The target is an SCP domain-containing protein from Dehalococcoides mccartyi.

Target sequence: MLNSYAIHRLINKRRKQIYAPKLHWSFKLYRLAKENSRIMAKTGGMHPSSKSEYSECVCTGPLDMSSRDVFNLWVHNPGNWEIMRNPYLVQAAVSVSRNKKGVYITWICRARADSRLFF

Starting binder sequence: MRVILRFRFTEDSLEEMYEHYEEIVSELSRVTGLEGREGEPPNPEEYDNEKVGVVYVGELVFEVTPELAEKIRAIARRIAGNDNLKLTVEEA

In silico complex, binder last:
Amino acid sequence: MLNSYAIHRLINKRRKQIYAPKLHWSFKLYRLAKENSRIMAKTGGMHPSSKSEYSECVCTGPLDMSSRDVFNLWVHNPGNWEIMRNPYLVQAAVSVSRNKKGVYITWICRARADSRLFF
Amino acid sequence: MRVILRFRFTEDSLEEMYEHYEEIVSELSRVTGLEGREGEPPNPEEYDNEKVGVVYVGELVFEVTPELAEKIRAIARRIAGNDNLKLTVEEA
Repeated sequence: MLNSYAIHRLINKRRKQIYAPKLHWSFKLYRLAKENSRIMAKTGGMHPSSKSEYSECVCTGPLDMSSRDVFNLWVHNPGNWEIMRNPYLVQAAVSVSRNKKGVYITWICRARADSRLFF
Repeated sequence: MRVILRFRFTEDSLEEMYEHYEEIVSELSRVTGLEGREGEPPNPEEYDNEKVGVVYVGELVFEVTPELAEKIRAIARRIAGNDNLKLTVEEA
């Protein structure tokens, strides 16, 4: 089964295994993720956000794609994994959109506002 | 005084609760100009319980006068109802 919250749980379970803090669900980030996933479903392509205060992972796949399939694709991609394991992240949300051709998933996350001392 | 809106949801109720969240935020912005700050709820592990199912909490926090607190409470309950298992309003 594919749903937004199941993906969030998988990410937090992996973060617990590597001793990274759990991410709090954010409805503000969910709004952004929903908009991006809806754009991708409308256009049929991947359209990552350009806002620098957020990081994101995006994914497209067939209609029968599962939440674990999405998670595994991201974990096994080094660029996505680097974001997912970042210990300074505090909030995230995931949105799934669909059209006749497939699923379009956006995960958005952010670090604490005062984390500027670590970059 | 501090007013805290807590939005409780599961995998099955996420979209319903998000609709309430957006309606409450939109109406509060229209009536009061307030946005609220996203809070950090209690440790999420307290809500990730196999016996209860997965329950998550989103928070909006407002630092306001008693008069505005009453407006926030009235708007939240009008839109989401009085079901404290789904939406709670706390005042400090």

All structures and outcomes described here are computed predictions, and none has been measured.

The first variant combines L14D, Y18A and E38Q, and scores far below the reference, the best design so far and initially the starting binder. No reliable pose is predicted. In the reference, the binder's first helix sets Leu14 against target Trp25 and Tyr30, and Tyr18 against target Phe27, Tyr30, Arg31 and Lys34. Binder loop residue Glu38 hydrogen-bonds to target Ser26, Gln91 and the backbone of Phe27 and Lys28. With all three disturbed, no single cause can be assigned.

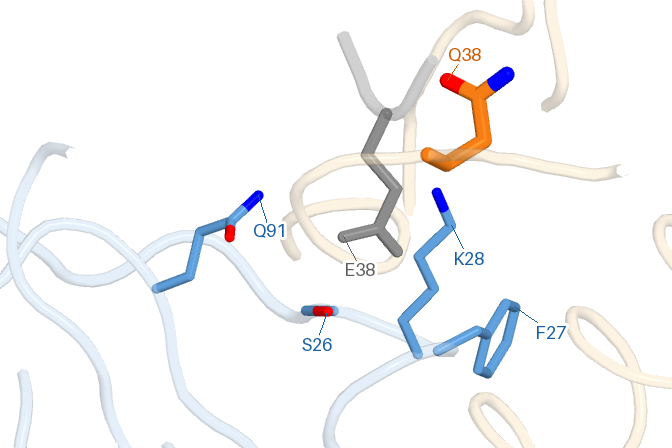
E38Q, overlaid on the reference pose near target Ser26, Phe27, Lys28 and Gln91, with the old side chain gray, the new one orange and target residues blue. These views use one predicted model apiece and draw its polar contacts as dashes; the description keeps to bonds found in a majority of the models.

With I24V, E45D and P66D, the design scores below the reference. Only binder Glu45 touched the target, pairing with Lys16 and resting on Lys22; the shorter aspartate keeps neither contact. The pose also shifts, separating binder Phe7 from target Phe27 and binder Phe9 from target Trp25.

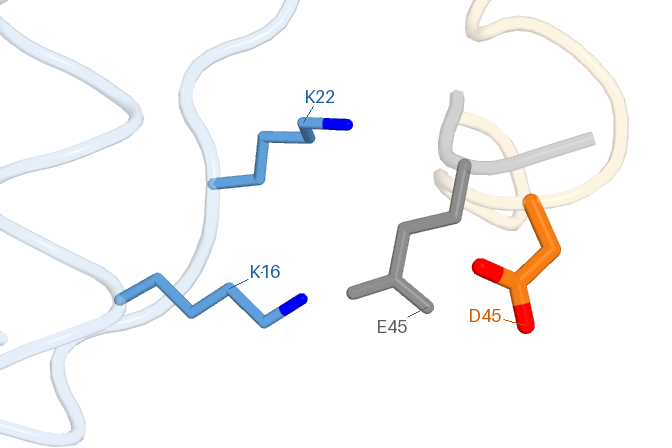
E45D beside target Lys16 and Lys22.

F9Y, E38V and E40Q together score far below the reference. The binding mode becomes uncertain. Valine cannot make the side-chain hydrogen bonds of binder Glu38, and tyrosine adds a hydroxyl where binder Phe9 met target Trp25 and Phe27. Either could be costly.

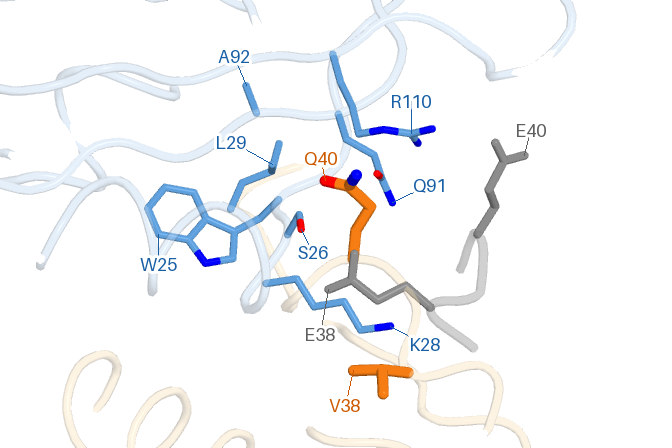
E38V and E40Q, overlaid on the reference pose near target Ser26, Lys28, Gln91 and Arg110.

The next variant carries E11Q, E38M and E40K. It scores far below the reference, without a dependable pose. Methionine is a poor substitute for the hydrogen-bonding carboxylate of binder Glu38, while the charge reverses at binder position 40, next to target His24.

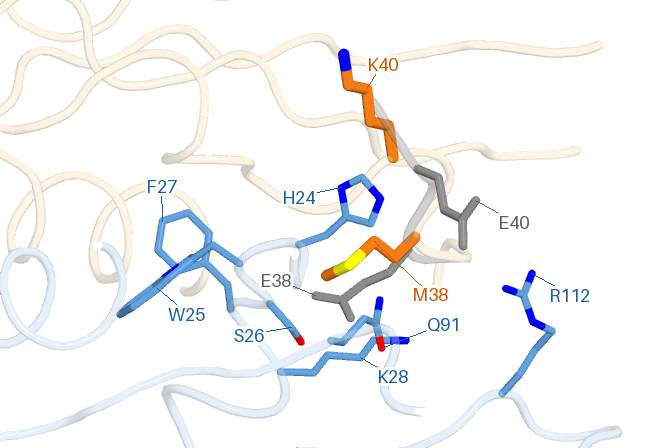
E38M and E40K, overlaid on the reference pose near target His24, Ser26, Lys28 and Arg112.

Combining Y18E, E38D and Y56L gives a design that scores far below the reference. Its placement is unresolved. Aspartate keeps the charge of binder Glu38 but may lack its reach, and the binder also gives up two rings, including Tyr56, which lay against target Tyr5.

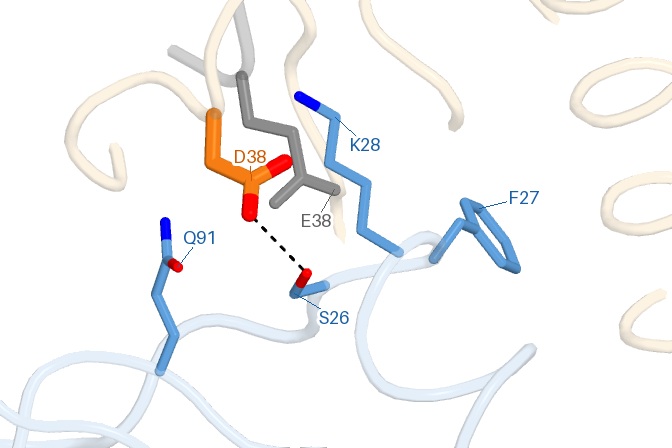
E38D with target Ser26, Phe27, Lys28 and Gln91.

A variant with F7H, E11Y and Y18E scores far below the reference. No trustworthy pose emerges, even with binder Glu38 intact. Binder Phe7, on the first strand, and Tyr18 both lay against target Phe27, so polar replacements plausibly leave that ring poorly covered.

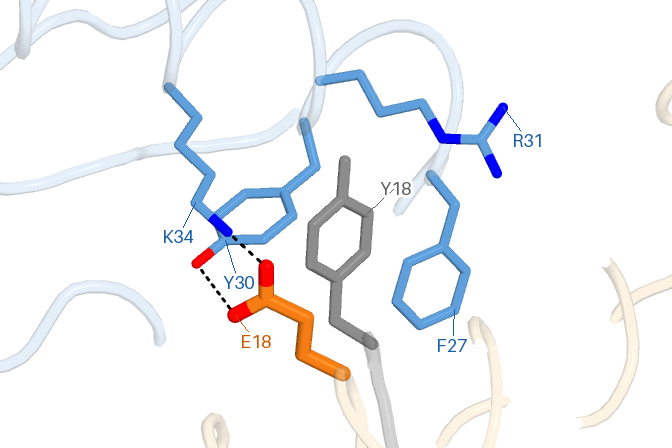
Y18E with target Phe27, Tyr30, Arg31 and Lys34.

Introducing E15R, E38I and E40P leaves the design scoring far below the reference. The model cannot place it with confidence. Binder Glu15 hydrogen-bonded to target Tyr30 and paired with Lys34, which an arginine would be expected to repel. Isoleucine also removes the polar group at binder position 38.

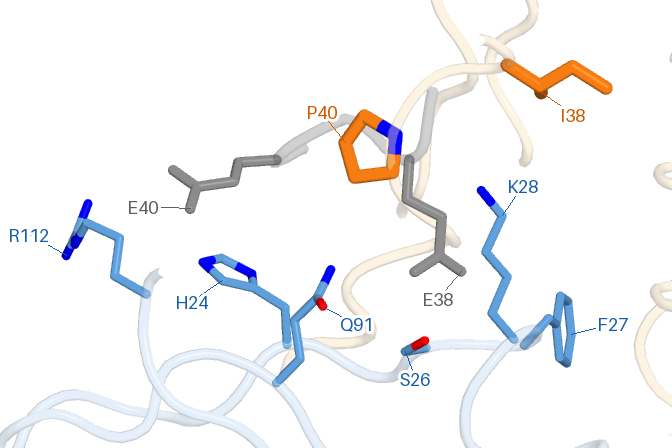
E38I and E40P, overlaid on the reference pose near target His24, Ser26, Lys28 and Gln91.

For E15Y, Y21W and Y56V, the result is a score far below the reference. There is no settled pose to inspect. Binder position 15 loses its charge opposite target Lys34, tryptophan may crowd target Phe27 where binder Tyr21 sat, and valine offers target Tyr5 less surface.

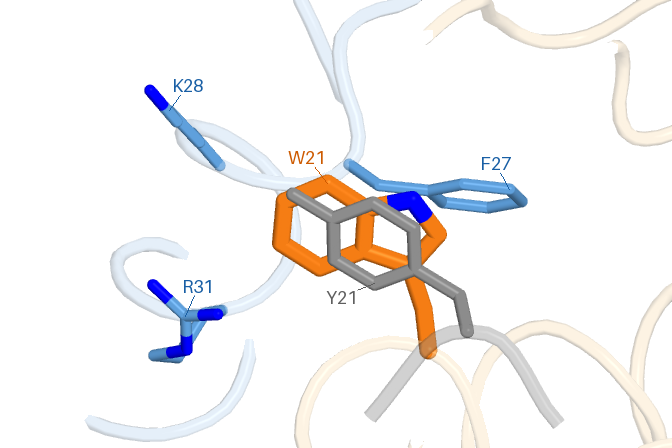
Y21W, overlaid on the reference pose near target Phe27, Lys28 and Arg31.

The variant bearing F9M, K51E and R73E scores above the reference and replaces it. In a shifted pose, binder loop residue Met9 keeps the contacts with target Trp25 and Phe27 and adds Tyr5, perhaps because a flexible chain fits well among the rings. Binder Glu11 gains target Asn3, Ala6 and Arg9, although Glu38 loses its bonds to the target backbone. The two new glutamates make no lasting contact, but their charge may suit this basic target, so the credit cannot be divided.

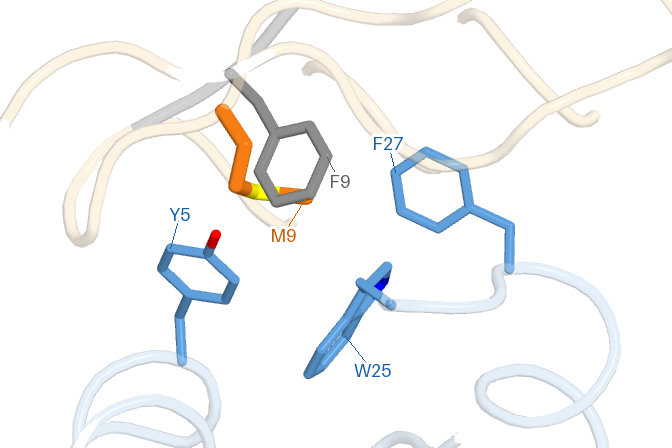
F9M among target Tyr5, Trp25 and Phe27.

M9F, Y18F and K71E yield a variant that scores below the new reference. The restored binder Phe9 does not reach target Tyr5, consistent with methionine fitting better. Binder Phe18 keeps the tyrosine's partners and position 71 lies off the interface, but binder Glu40 loses a salt bridge to target Arg112.

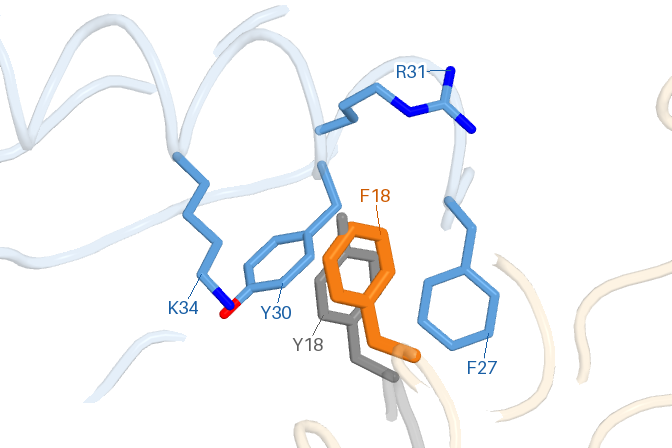
Y18F with target Phe27, Tyr30, Arg31 and Lys34.

With Y18R, E38Q and G81D, the score falls far below the reference. The predicted pose is unreliable. Arginine puts a positive charge where binder Tyr18 met target Arg31 and Lys34, and binder position 38 loses its negative one. Binder Gly81 had no persistent target contact.

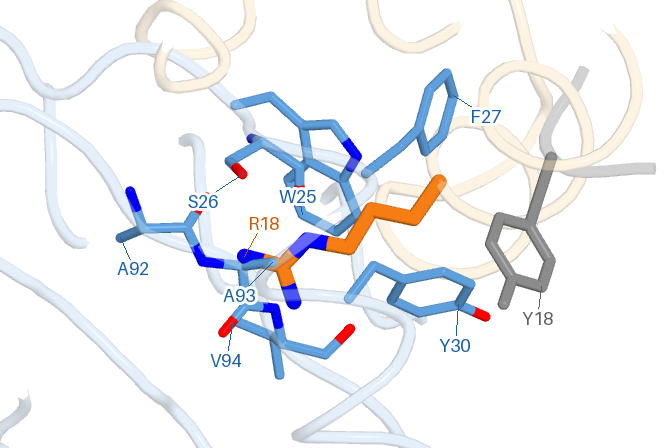
Y18R, overlaid on the reference pose near target Trp25, Phe27 and Tyr30.

The edits L14A, E22A and G58N produce a design scoring far below the reference. Binder Ala14 leaves target Trp25 and Tyr30 and only grazes Phe27, while Ala22 gives up the salt bridge to target Arg31. A new hydrogen bond from binder Asn58 to the backbone of target Phe27 apparently does not compensate.

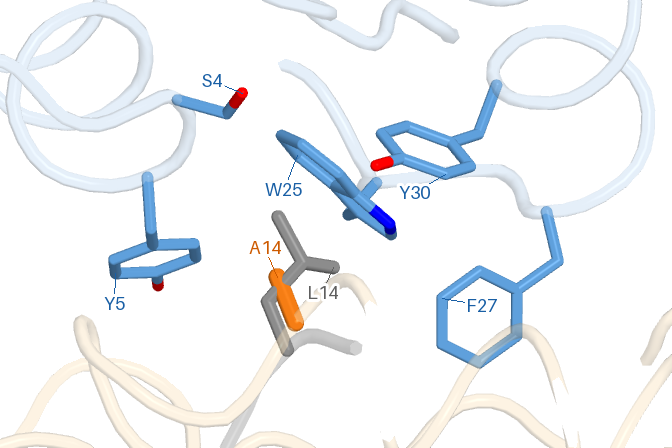
L14A with target Ser4, Tyr5, Trp25, Phe27 and Tyr30.

Y18W, Y21Q and E38F, made together, score far below the reference. No convincing complex is predicted. Both binder tyrosines that flanked target Phe27 are altered, and phenylalanine cannot reproduce the hydrogen bonds from binder Glu38 to target Ser26 and Gln91.

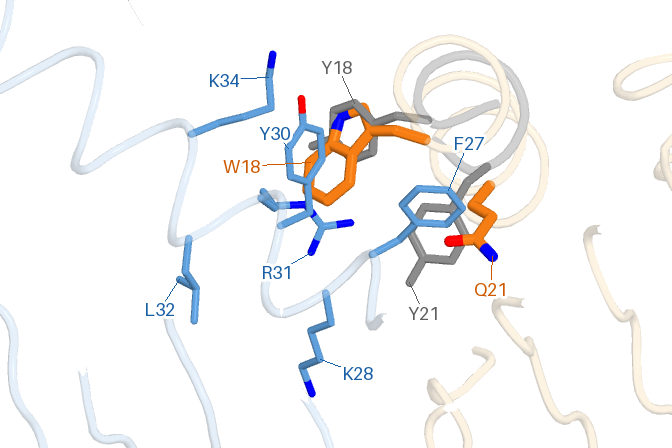
Y18W and Y21Q, overlaid on the reference pose near target Phe27, Tyr30, Arg31 and Lys34.

Another variant, with T10K, L14E and E22R, scores below the reference. Binder Glu14 trades target Trp25 for a hydrogen bond to Ser4 and stays against Tyr30. However, binder Arg22 cannot pair with target Arg31, Lys10 finds no partner, and Glu11 loses target Asn3, Ala6 and Arg9. These losses may outweigh the new bond.

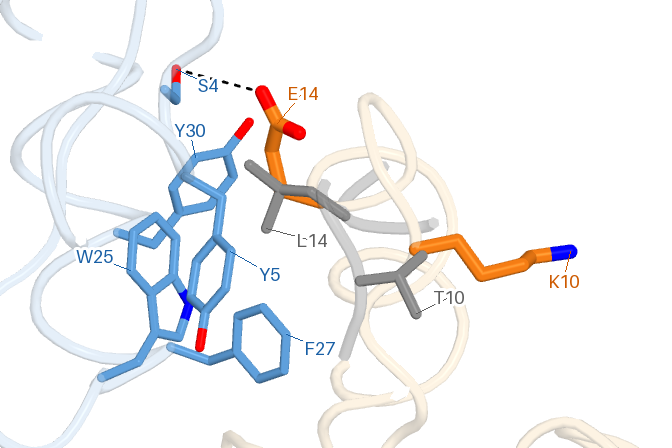
L14E and T10K with target Ser4, Tyr5, Trp25 and Tyr30.

When E38Q, P41A and P42G are combined, the design scores below the reference. Binder Gln38 keeps the hydrogen bond to target Ser26 but not to Gln91, so glutamine here is compatible with a defined pose. Binder Ala41 gains a backbone hydrogen bond to target His24, which Gly42 only brushes. Removing both prolines may loosen the loop too much.

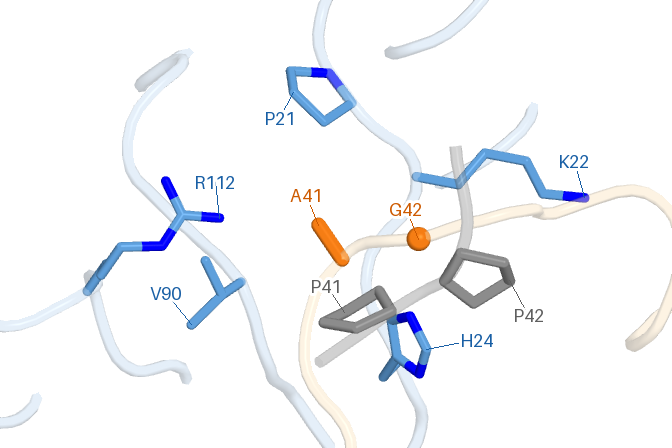
P41A and P42G, with the old binder overlaid on the new pose, near target Lys22, His24 and Val90.

The variant with L14D, P41A and A74E scores far above the reference and takes its place, retaining the earlier F9M, K51E and R73E. Binder Asp14 leaves target Trp25 but hydrogen-bonds to both Ser4 and Tyr30, suggesting that a short carboxylate suits these two hydroxyls. Binder Ala41 bonds through its backbone to target His24, Glu38 regains the backbone of target Phe27 and Lys28, and Glu74 makes no steady contact. L14D and P41A each appeared in a poorer variant alongside E38Q, so their value probably depends on the accompanying edits.

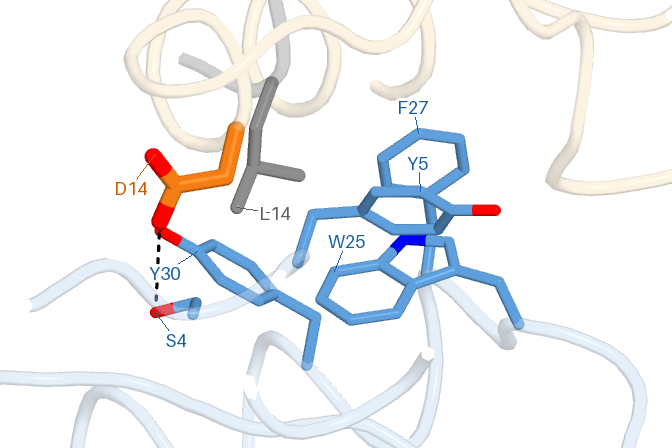
L14D with target Ser4, Tyr5, Trp25, Phe27 and Tyr30.

Adding Y18F, E50D and E59W gives a score below this reference. Binder Phe18 keeps its neighbors and adds target Lys34, Asp50 pairs with target Lys16, and Trp59 rests on target His24. Yet binder Gly39, Glu40 and Ala41 lose their links to target Gln91, Arg110 and His24, respectively. The bulky tryptophan may displace that loop.

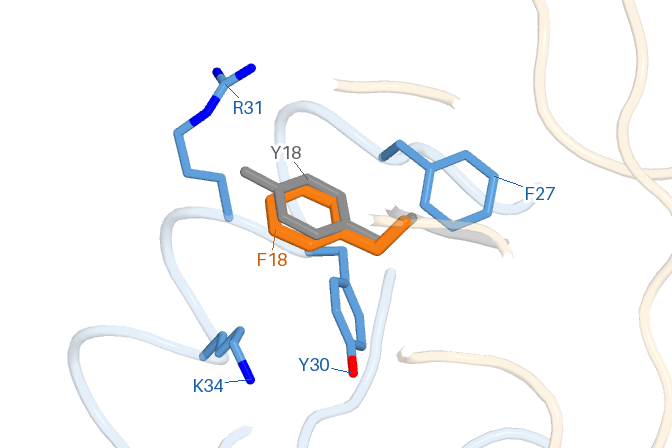
Y18F beside target Phe27, Tyr30, Arg31 and Lys34.

A variant combining M9F, D14L and Y18F scores below the reference. Binder Leu14 lies against target Trp25, Phe27 and Tyr30 but forfeits the aspartate's hydrogen bonds, a plausible cost. Binder Phe9 reaches target Tyr5 this time and Phe18 keeps its partners, so the contacts show no clear penalty for either.

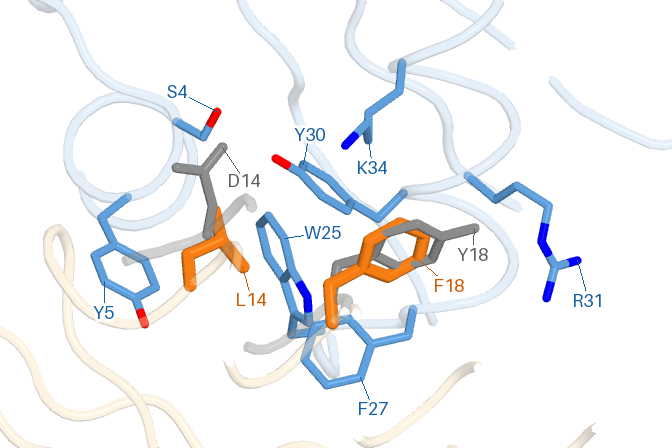
D14L and Y18F with target Ser4, Trp25, Phe27, Tyr30 and Lys34.

The best design overall carries F9M, L14D, P41A, K51E, R73E and A74E. It scores far above the starting binder, and its interface is predicted with confidence.

Final binder sequence: MRVILRFRMTEDSDEEMYEHYEEIVSELSRVTGLEGREGEAPNPEEYDNEEVGVVYVGELVFEVTPELAEKIEEIARRIAGNDNLKLTVEEA

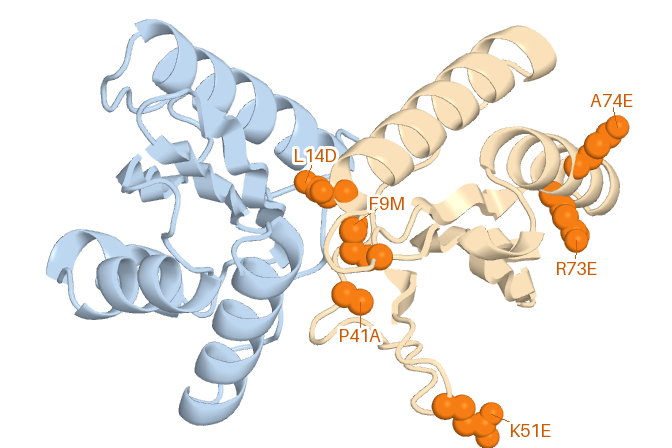
The final complex, with the target pale blue, the binder pale orange and side chains that differ from the start as orange spheres.

The predictions favor a binder that surrounds target Phe27 with nonpolar and aromatic side chains, here Phe7, Met9, Met17, Tyr18 and Tyr21, and covers target Tyr5 and Trp25 with Met9 and Val57. Beside this patch they favor acidic binder residues: Asp14 for target Ser4 and Tyr30, Glu15 for target Lys34, Glu38 for target Ser26 and the backbone of Phe27 and Lys28, and Glu40 for target Arg110. Alanine at binder position 41 accompanies a loop whose backbone bonds to target His24, Gln91 and Arg112.

The predictions argue against replacing binder Glu38 or Tyr18, since every variant that does so scores below its reference, although always with other edits present. They also disfavor positive charge opposite the target's lysines and arginines, and trimming binder position 14 to alanine. Added contacts appear to be a poor trade when the binder loop spanning positions 38 to 41 loses its hydrogen bonds.